# Mutating a minibinder against a bacterial nucleotidyltransferase domain

The binder covers two helical stretches of a bacterial nucleotidyltransferase domain-containing protein, along with nearby strands and loops. This surface mixes hydrophobic side chains with acidic and basic ones. All structures and changes in binding described here come from computation, not experiment.

Target: MPGIFFPSSSPRFADPGRTVAELKTLSSALGERNALIERICLFGSYAEGNACARSDADVLVVLSRDRRPVRERLEEFLLAFADAPVPVDVLVCTRSELDEARKEGNRFMNRAASGIDLYRRV

Starting binder, 71 residues: SFLKKLLESILDGLEEAFEKGDALAIRVAQSLFRDFPKIVEENPDDEDLSEDDKKKFEDARAEFNEKFINQ

Predicted starting complex, target first:
């Protein structure tokens, strides 16, 4: 019995492409409601194509400006992604904060900003 | 530096959470305590965070847990 490989008659993970498409829809709606949003980026396992059923989606929100402390920014965007098809880990920064992190060679922020565009303001 | 400014913003936001004490503020603080160490771990060569800065973060987390989690 050990070592018998069962066929995939009961897939364990829904289509991750569908999850990304739903996140794009949510992000577009959010961008239409909030003019300060420049970009919403997907990174991590969903962007790298190795998400599993328990994976959270990692999202970076880039604002043109925001003088609020990090807490207030997170309050808004954690609520905004509450309807997502999977749990969402949200990071929020301004464009100038992102530029500073990238100039300093911050590996985390470079990877986050180089993911998939869920929304980009034209 | 980005990490130093991020830590300062986290500590400022936690001060407001201590004042308000509502469920959303607590959830936000928990998210910050989870995410900040991940960012630091990915940038081990960053010298902007002193041992004192790391202690401030750890002390803030302990104070938060004592006030809002361990009640």

Each mutant is made from the incumbent, the best binder so far, and compared with it.

## S1R, K20F, R27Q

Predicted affinity decreases. In the incumbent, Ser1 grazes target Glu100 and Glu104, Lys20 sits near the like charge of target Arg71, and Arg27 brushes target Leu78. The mutant has no reliable pose, and these marginal contacts do not explain the loss.

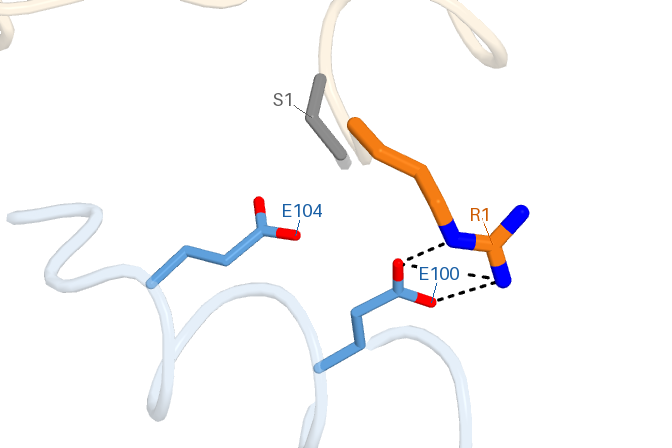
S1R beside target Glu100 and Glu104, with the old side chain gray, the new one orange and target residues blue. Each close-up shows one of several predicted models, with close polar atoms joined by dashes; the description keeps to bonds found in a majority of the models.

## G13W, D35I, E42D

Predicted binding is essentially unchanged. Trp13 rests against target Arg71, while Ile35 removes a like-charge pairing with target Asp89 and trades contact with target Leu91 for Val90. Asp42 preserves the glutamate's contact with target Phe108 and salt bridge to Arg111, so a shorter acid seems adequate. The incumbent stays.

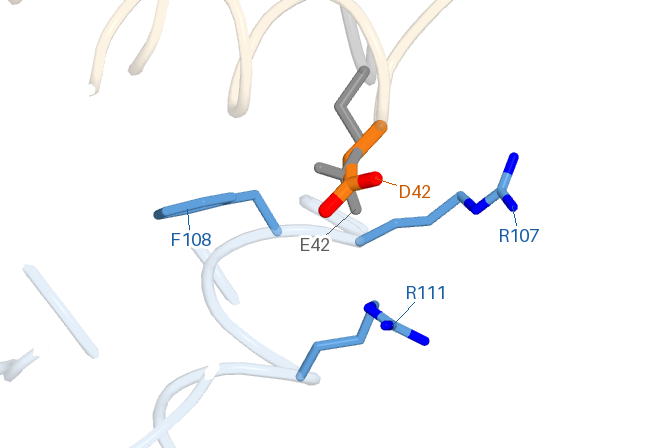
E42D with target Arg107, Phe108 and Arg111.

## V28K, K38R, I39A

This mutant comes out far behind in the prediction, with no dependable pose. Val28 lies against target Arg71, Leu74 and Glu75, where lysine may be too long. Ala39 could also forfeit the isoleucine's contact with target Phe108, whereas Lys38 only skims target Asp89.

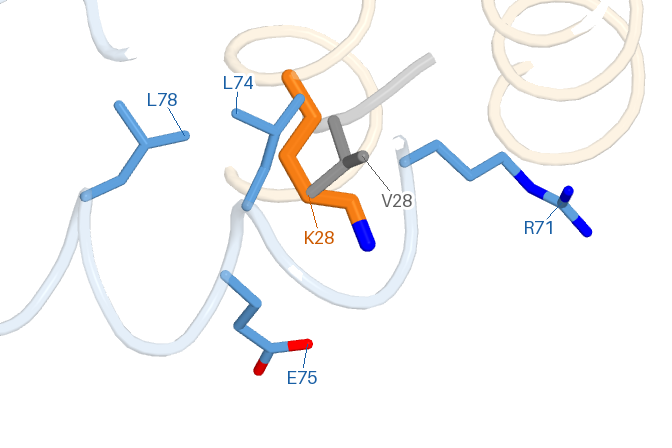
V28K with target Arg71, Leu74, Glu75 and Leu78.

## S9L, E42F, N43L

Predicted affinity decreases sharply, and the placement becomes uncertain. Ser9 touches target Val70, Glu42 pairs with target Arg111, and Asn43 hydrogen-bonds to target Asn106 and the Arg107 backbone. Hydrophobic replacements cannot make such polar side-chain bonds, which may explain the drop.

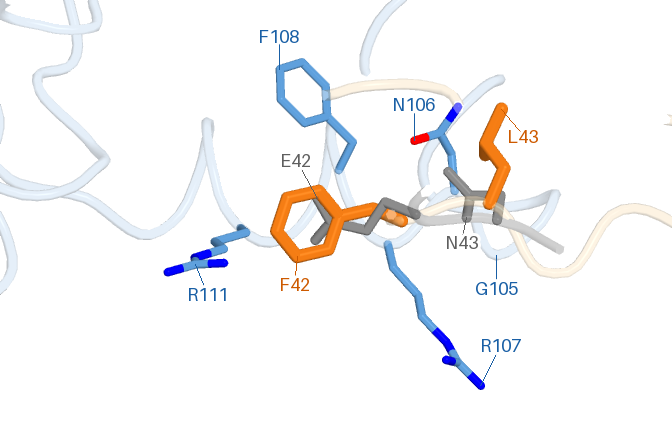
E42F and N43L with target Asn106, Arg107, Phe108 and Arg111.

## A17I, I39L, E42V

Predicted binding is reduced, and no clear pose emerges. Ala17 has no stable target contact to lose, but Ile39 and Glu42 both meet target Phe108. Reshaping that contact or removing the charge facing target Arg111 could be responsible.

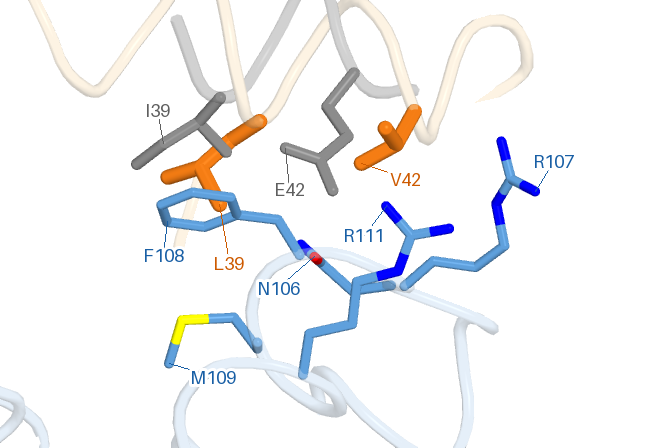
E42V and I39L with target Phe108, Met109 and Arg111.

## F2E

This single mutation is predicted to be deleterious. Phe2 nestles against target Ala101, Asn106 and Met109, and its backbone bonds to target Glu104. The mutant cannot be placed reliably, but glutamate probably both loses the ring's packing and brings negative charge to an acidic neighborhood.

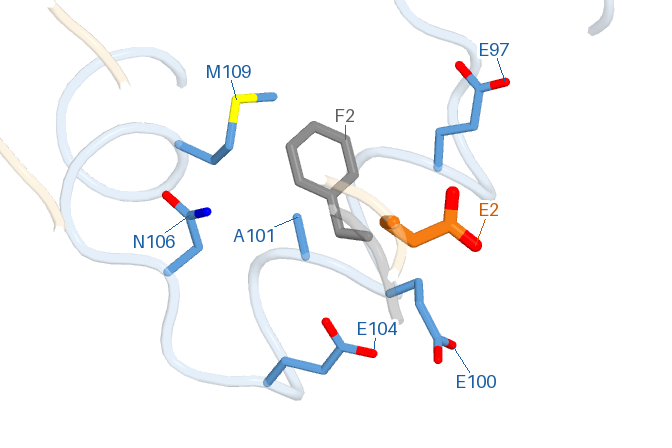
F2E with target Glu100, Ala101, Glu104 and Met109.

## F2L, K20Q, V28R

Predicted binding is greatly reduced, leaving the pose unresolved. Leu2 may fill the space by target Met109 less well than phenylalanine, and Arg28 may crowd target Leu74. Gln20 removes a like charge near target Arg71, but any benefit is hidden.

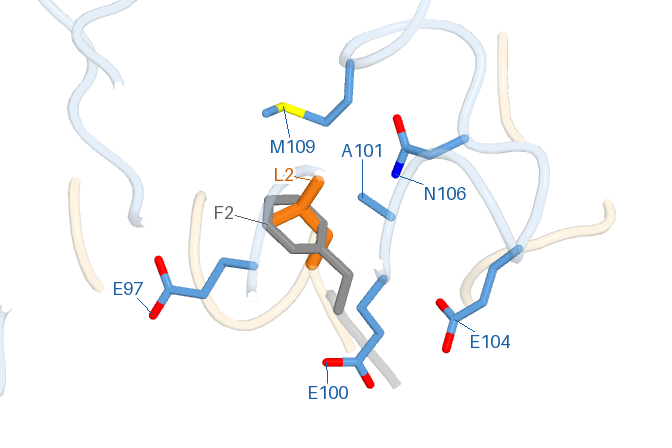
F2L with target Ala101, Asn106 and Met109.

## L3Y, S9N, G13A

The combination is predicted to be neutral and is not kept. Tyr3 turns a glancing contact with target Asn106 into a hydrogen bond, Asn9 adds one to the target Val70 backbone, and Ala13 still only skims target Arg71. Losses may offset these gains: Phe2 leaves target Glu104 and Met109, and Lys5 loses its salt bridge to target Glu100.

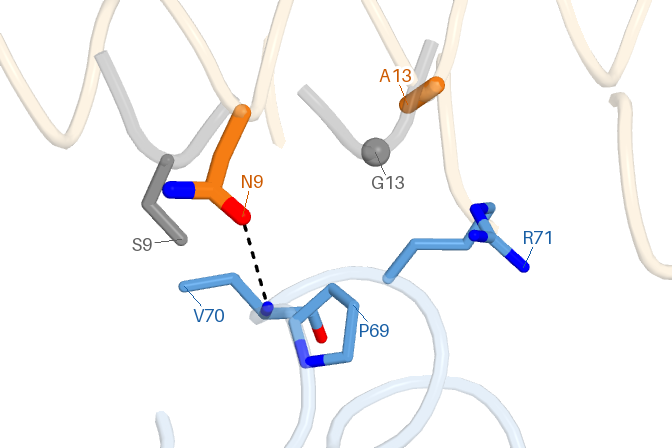
S9N and G13A with target Pro69, Val70 and Arg71.

## K20R, R34K, K38R

This mutant comes out far ahead in the prediction and becomes the incumbent. Arg20 forms a salt bridge with target Glu75 that lysine lacked. Lys34 keeps the bridge to target Asp89 and adds Asp56. Arg38, replacing a barely engaged lysine, pairs with target Asp58 and Asp89 and leans on Phe108. Net charge is the same, so better placement of charge is the likely cause, though no mutation can be credited alone.

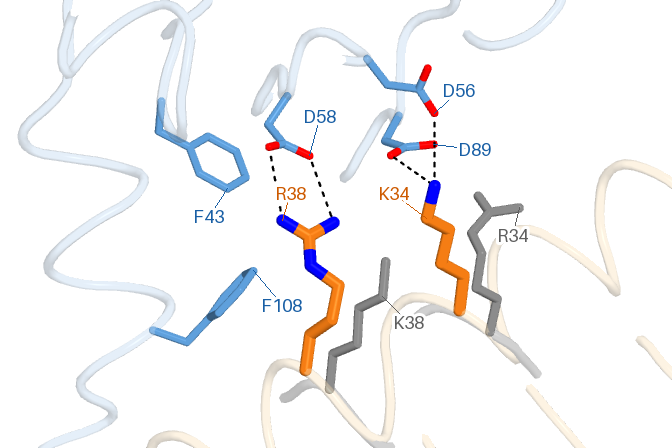
K38R and R34K with target Asp56, Asp58, Asp89 and Phe108.

## R27F, L32I, D45F

Predicted affinity decreases steeply, without a trustworthy pose. In the incumbent, Arg27 lies along target Leu78, Leu32 meets target Leu74, and Asp45 pairs with target Arg107. Phe45 cannot keep that salt bridge, and the other new shapes may fit poorly.

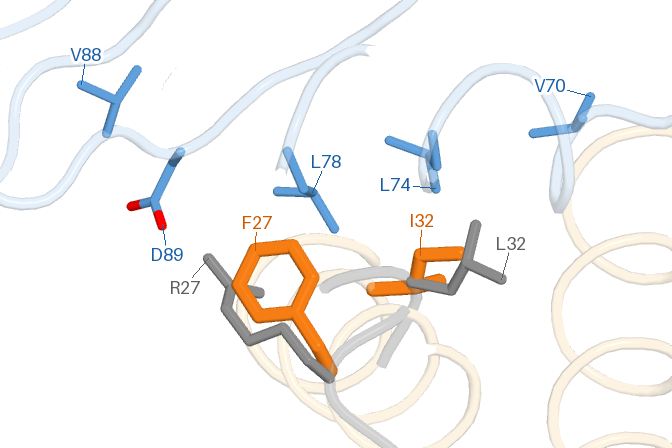
R27F and L32I overlaid on the earlier design's pose, with target Leu74, Leu78 and Val88.

## S1T, F2L, R27Q

These mutations are predicted to be strongly deleterious, and the binder's position is indeterminate. Ser1 hardly reaches target Glu104, so the likelier causes are losing the Phe2 ring at target Ala101 and Met109, or shortening Arg27 beside target Leu78.

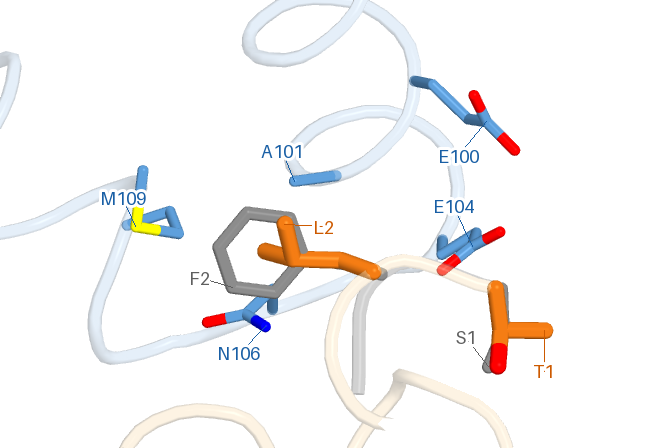
F2L and S1T overlaid on the earlier design's pose, with target Ala101, Glu104 and Met109.

## V28A

Predicted affinity increases, giving a new incumbent. Valine touches target Arg71, Leu74 and Glu75, while alanine keeps only Leu74. Elsewhere, Phe2 gains contact with target Glu97 and a backbone bond to Glu100, although Asp12 and Glu16 lose their salt bridges to target Arg71. A smaller side chain may let the binder settle more comfortably, consistent with the poor showing of the Lys28 and Arg28 mutants.

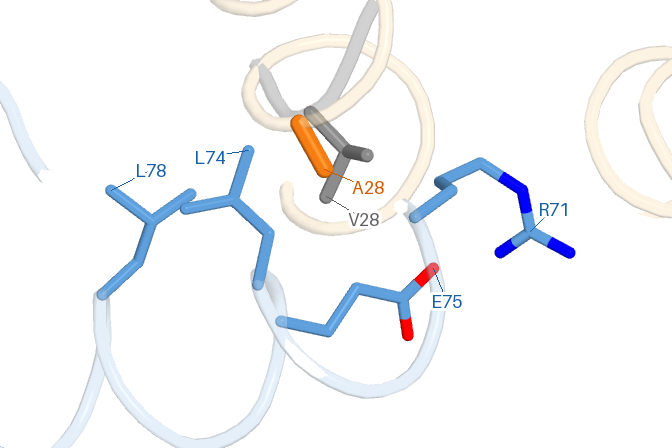
V28A with target Arg71, Leu74, Glu75 and Leu78.

## F2L, A17G, A28E

The mutant falls far behind in the prediction and has no credible pose. Leu2 again removes the ring beside target Met109, Gly17 gives up the methyl group now touching target Arg71, and Glu28 puts bulk and charge by target Leu74. Any of these could contribute.

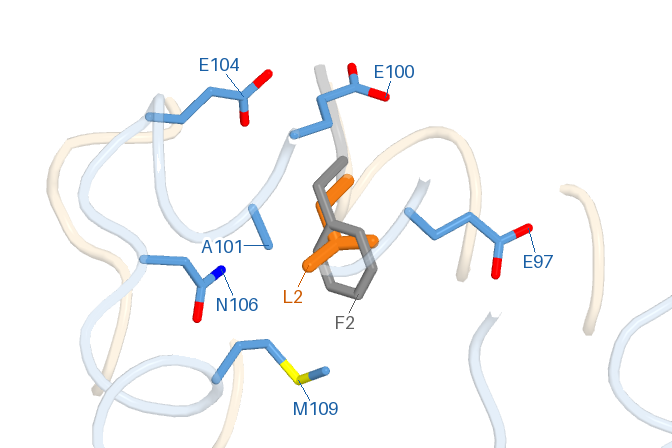
F2L overlaid on the earlier design's pose, with target Glu97, Ala101 and Met109.

## D12I

Predicted affinity holds about level. Isoleucine touches target Pro69 just as aspartate does, and Glu16 regains its salt bridge to target Arg71. Position 12 seems to accept either chemistry, and Asp12 stays.

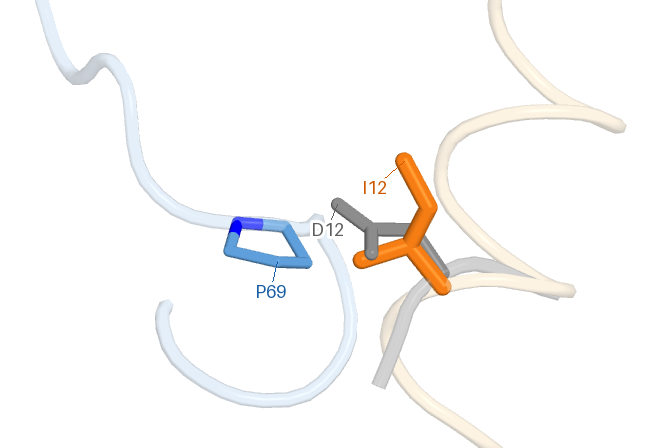
D12I with target Pro69.

## R20Y, R27E, E42K

Predicted binding is much reduced, with no settled pose. Tyr20 cannot keep the arginine's salt bridge to target Glu75, Glu27 reverses the charge beside target Leu78, and Lys42 probably turns attraction to target Arg111 into repulsion.

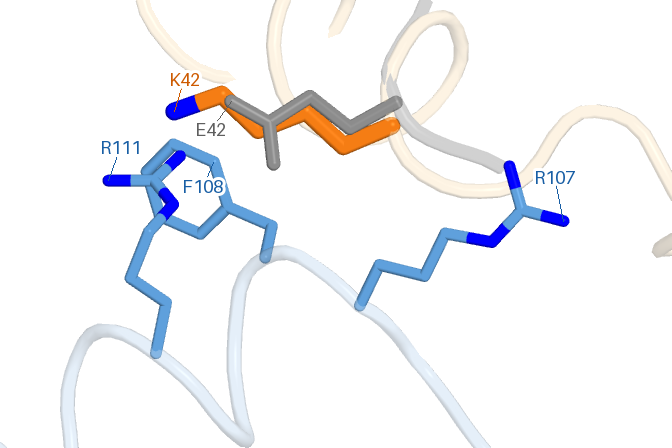
E42K overlaid on the earlier design's pose, with target Arg107, Phe108 and Arg111.

## F2Y, R20K, E42D

The set is predicted to be neutral, so the incumbent stands. Tyr2 reproduces the phenylalanine's contacts, including target Ala101 and Met109, and Asp42 still pairs with target Arg111. Lys20 loses both the bridge to target Glu75 and the like-charge approach to Arg71, so that bridge appears dispensable here.

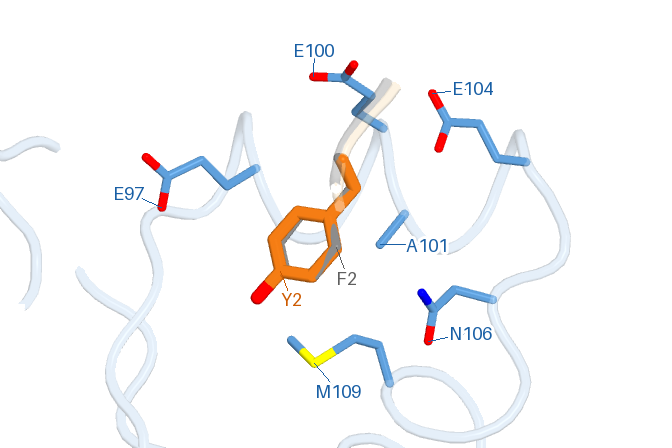
F2Y with target Glu97, Ala101 and Met109.

## S9D, A17L, F33L

Predicted binding is improved, and these mutations are kept. Asp9 retains the hydrogen bond that serine now makes to the target Val70 backbone and adds contact with Pro69. Leu17, like alanine, rests on target Arg71, while neither residue at 33 steadily touches the target. Arg27 and the Ile39 backbone gain hydrogen bonds to the target Val88 backbone and Asn106, respectively, as Phe2 leaves target Glu97. The gain cannot be assigned to one mutation.

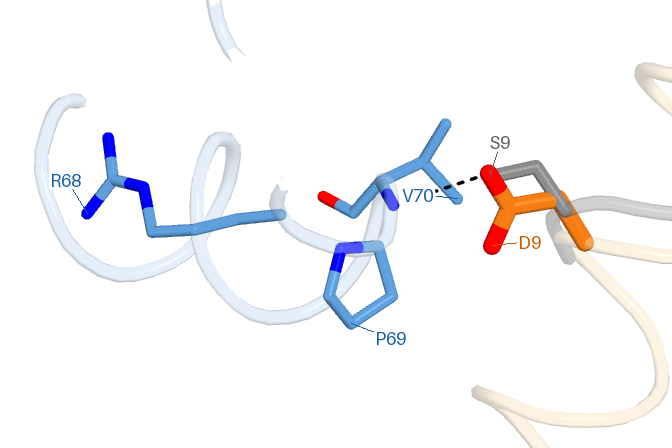
S9D with target Arg68, Pro69 and Val70.

## The resulting binder

The best design carries S9D, A17L, K20R, A28 in place of valine, F33L, R34K and K38R. It comes out far ahead of the start in the prediction, with a confidently modelled interface.

Final binder: SFLKKLLEDILDGLEELFERGDALAIRAAQSLLKDFPRIVEENPDDEDLSEDDKKKFEDARAEFNEKFINQ

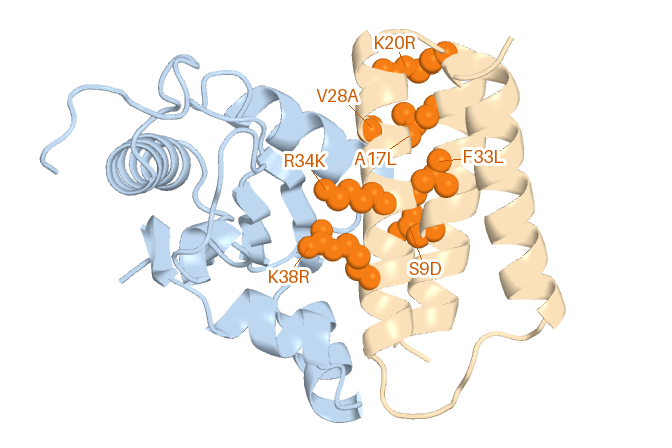
The final complex, with the target pale blue, the binder pale orange and side chains that differ from the start as orange spheres.

## What this target wants

The predictions favor an aromatic ring at binder position 2, against target Ala101 and Met109, and a small side chain at 28, against target Leu74. These have the most direct support, from single mutations. Binder Leu24, Leu32 and Ile39 supply further hydrophobic contact with target Leu79, Leu74 and Phe108, respectively.

Around these contacts, the predictions favor matched charges: Lys34 and Arg38 facing target Asp89 and Asp58, and either acid at 42 facing target Arg111. Arg20 reaches target Glu75, though lysine is tolerated. A small polar residue at 9 can bond to the target Val70 backbone, and Arg27 serves both target Leu78 and the Val88 backbone.

The predictions argue against glutamate at 2. Leucine at 2, long charged residues at 28, non-acidic residues at 42 and replacements for Arg27 also look best avoided, although each appears only alongside other mutations.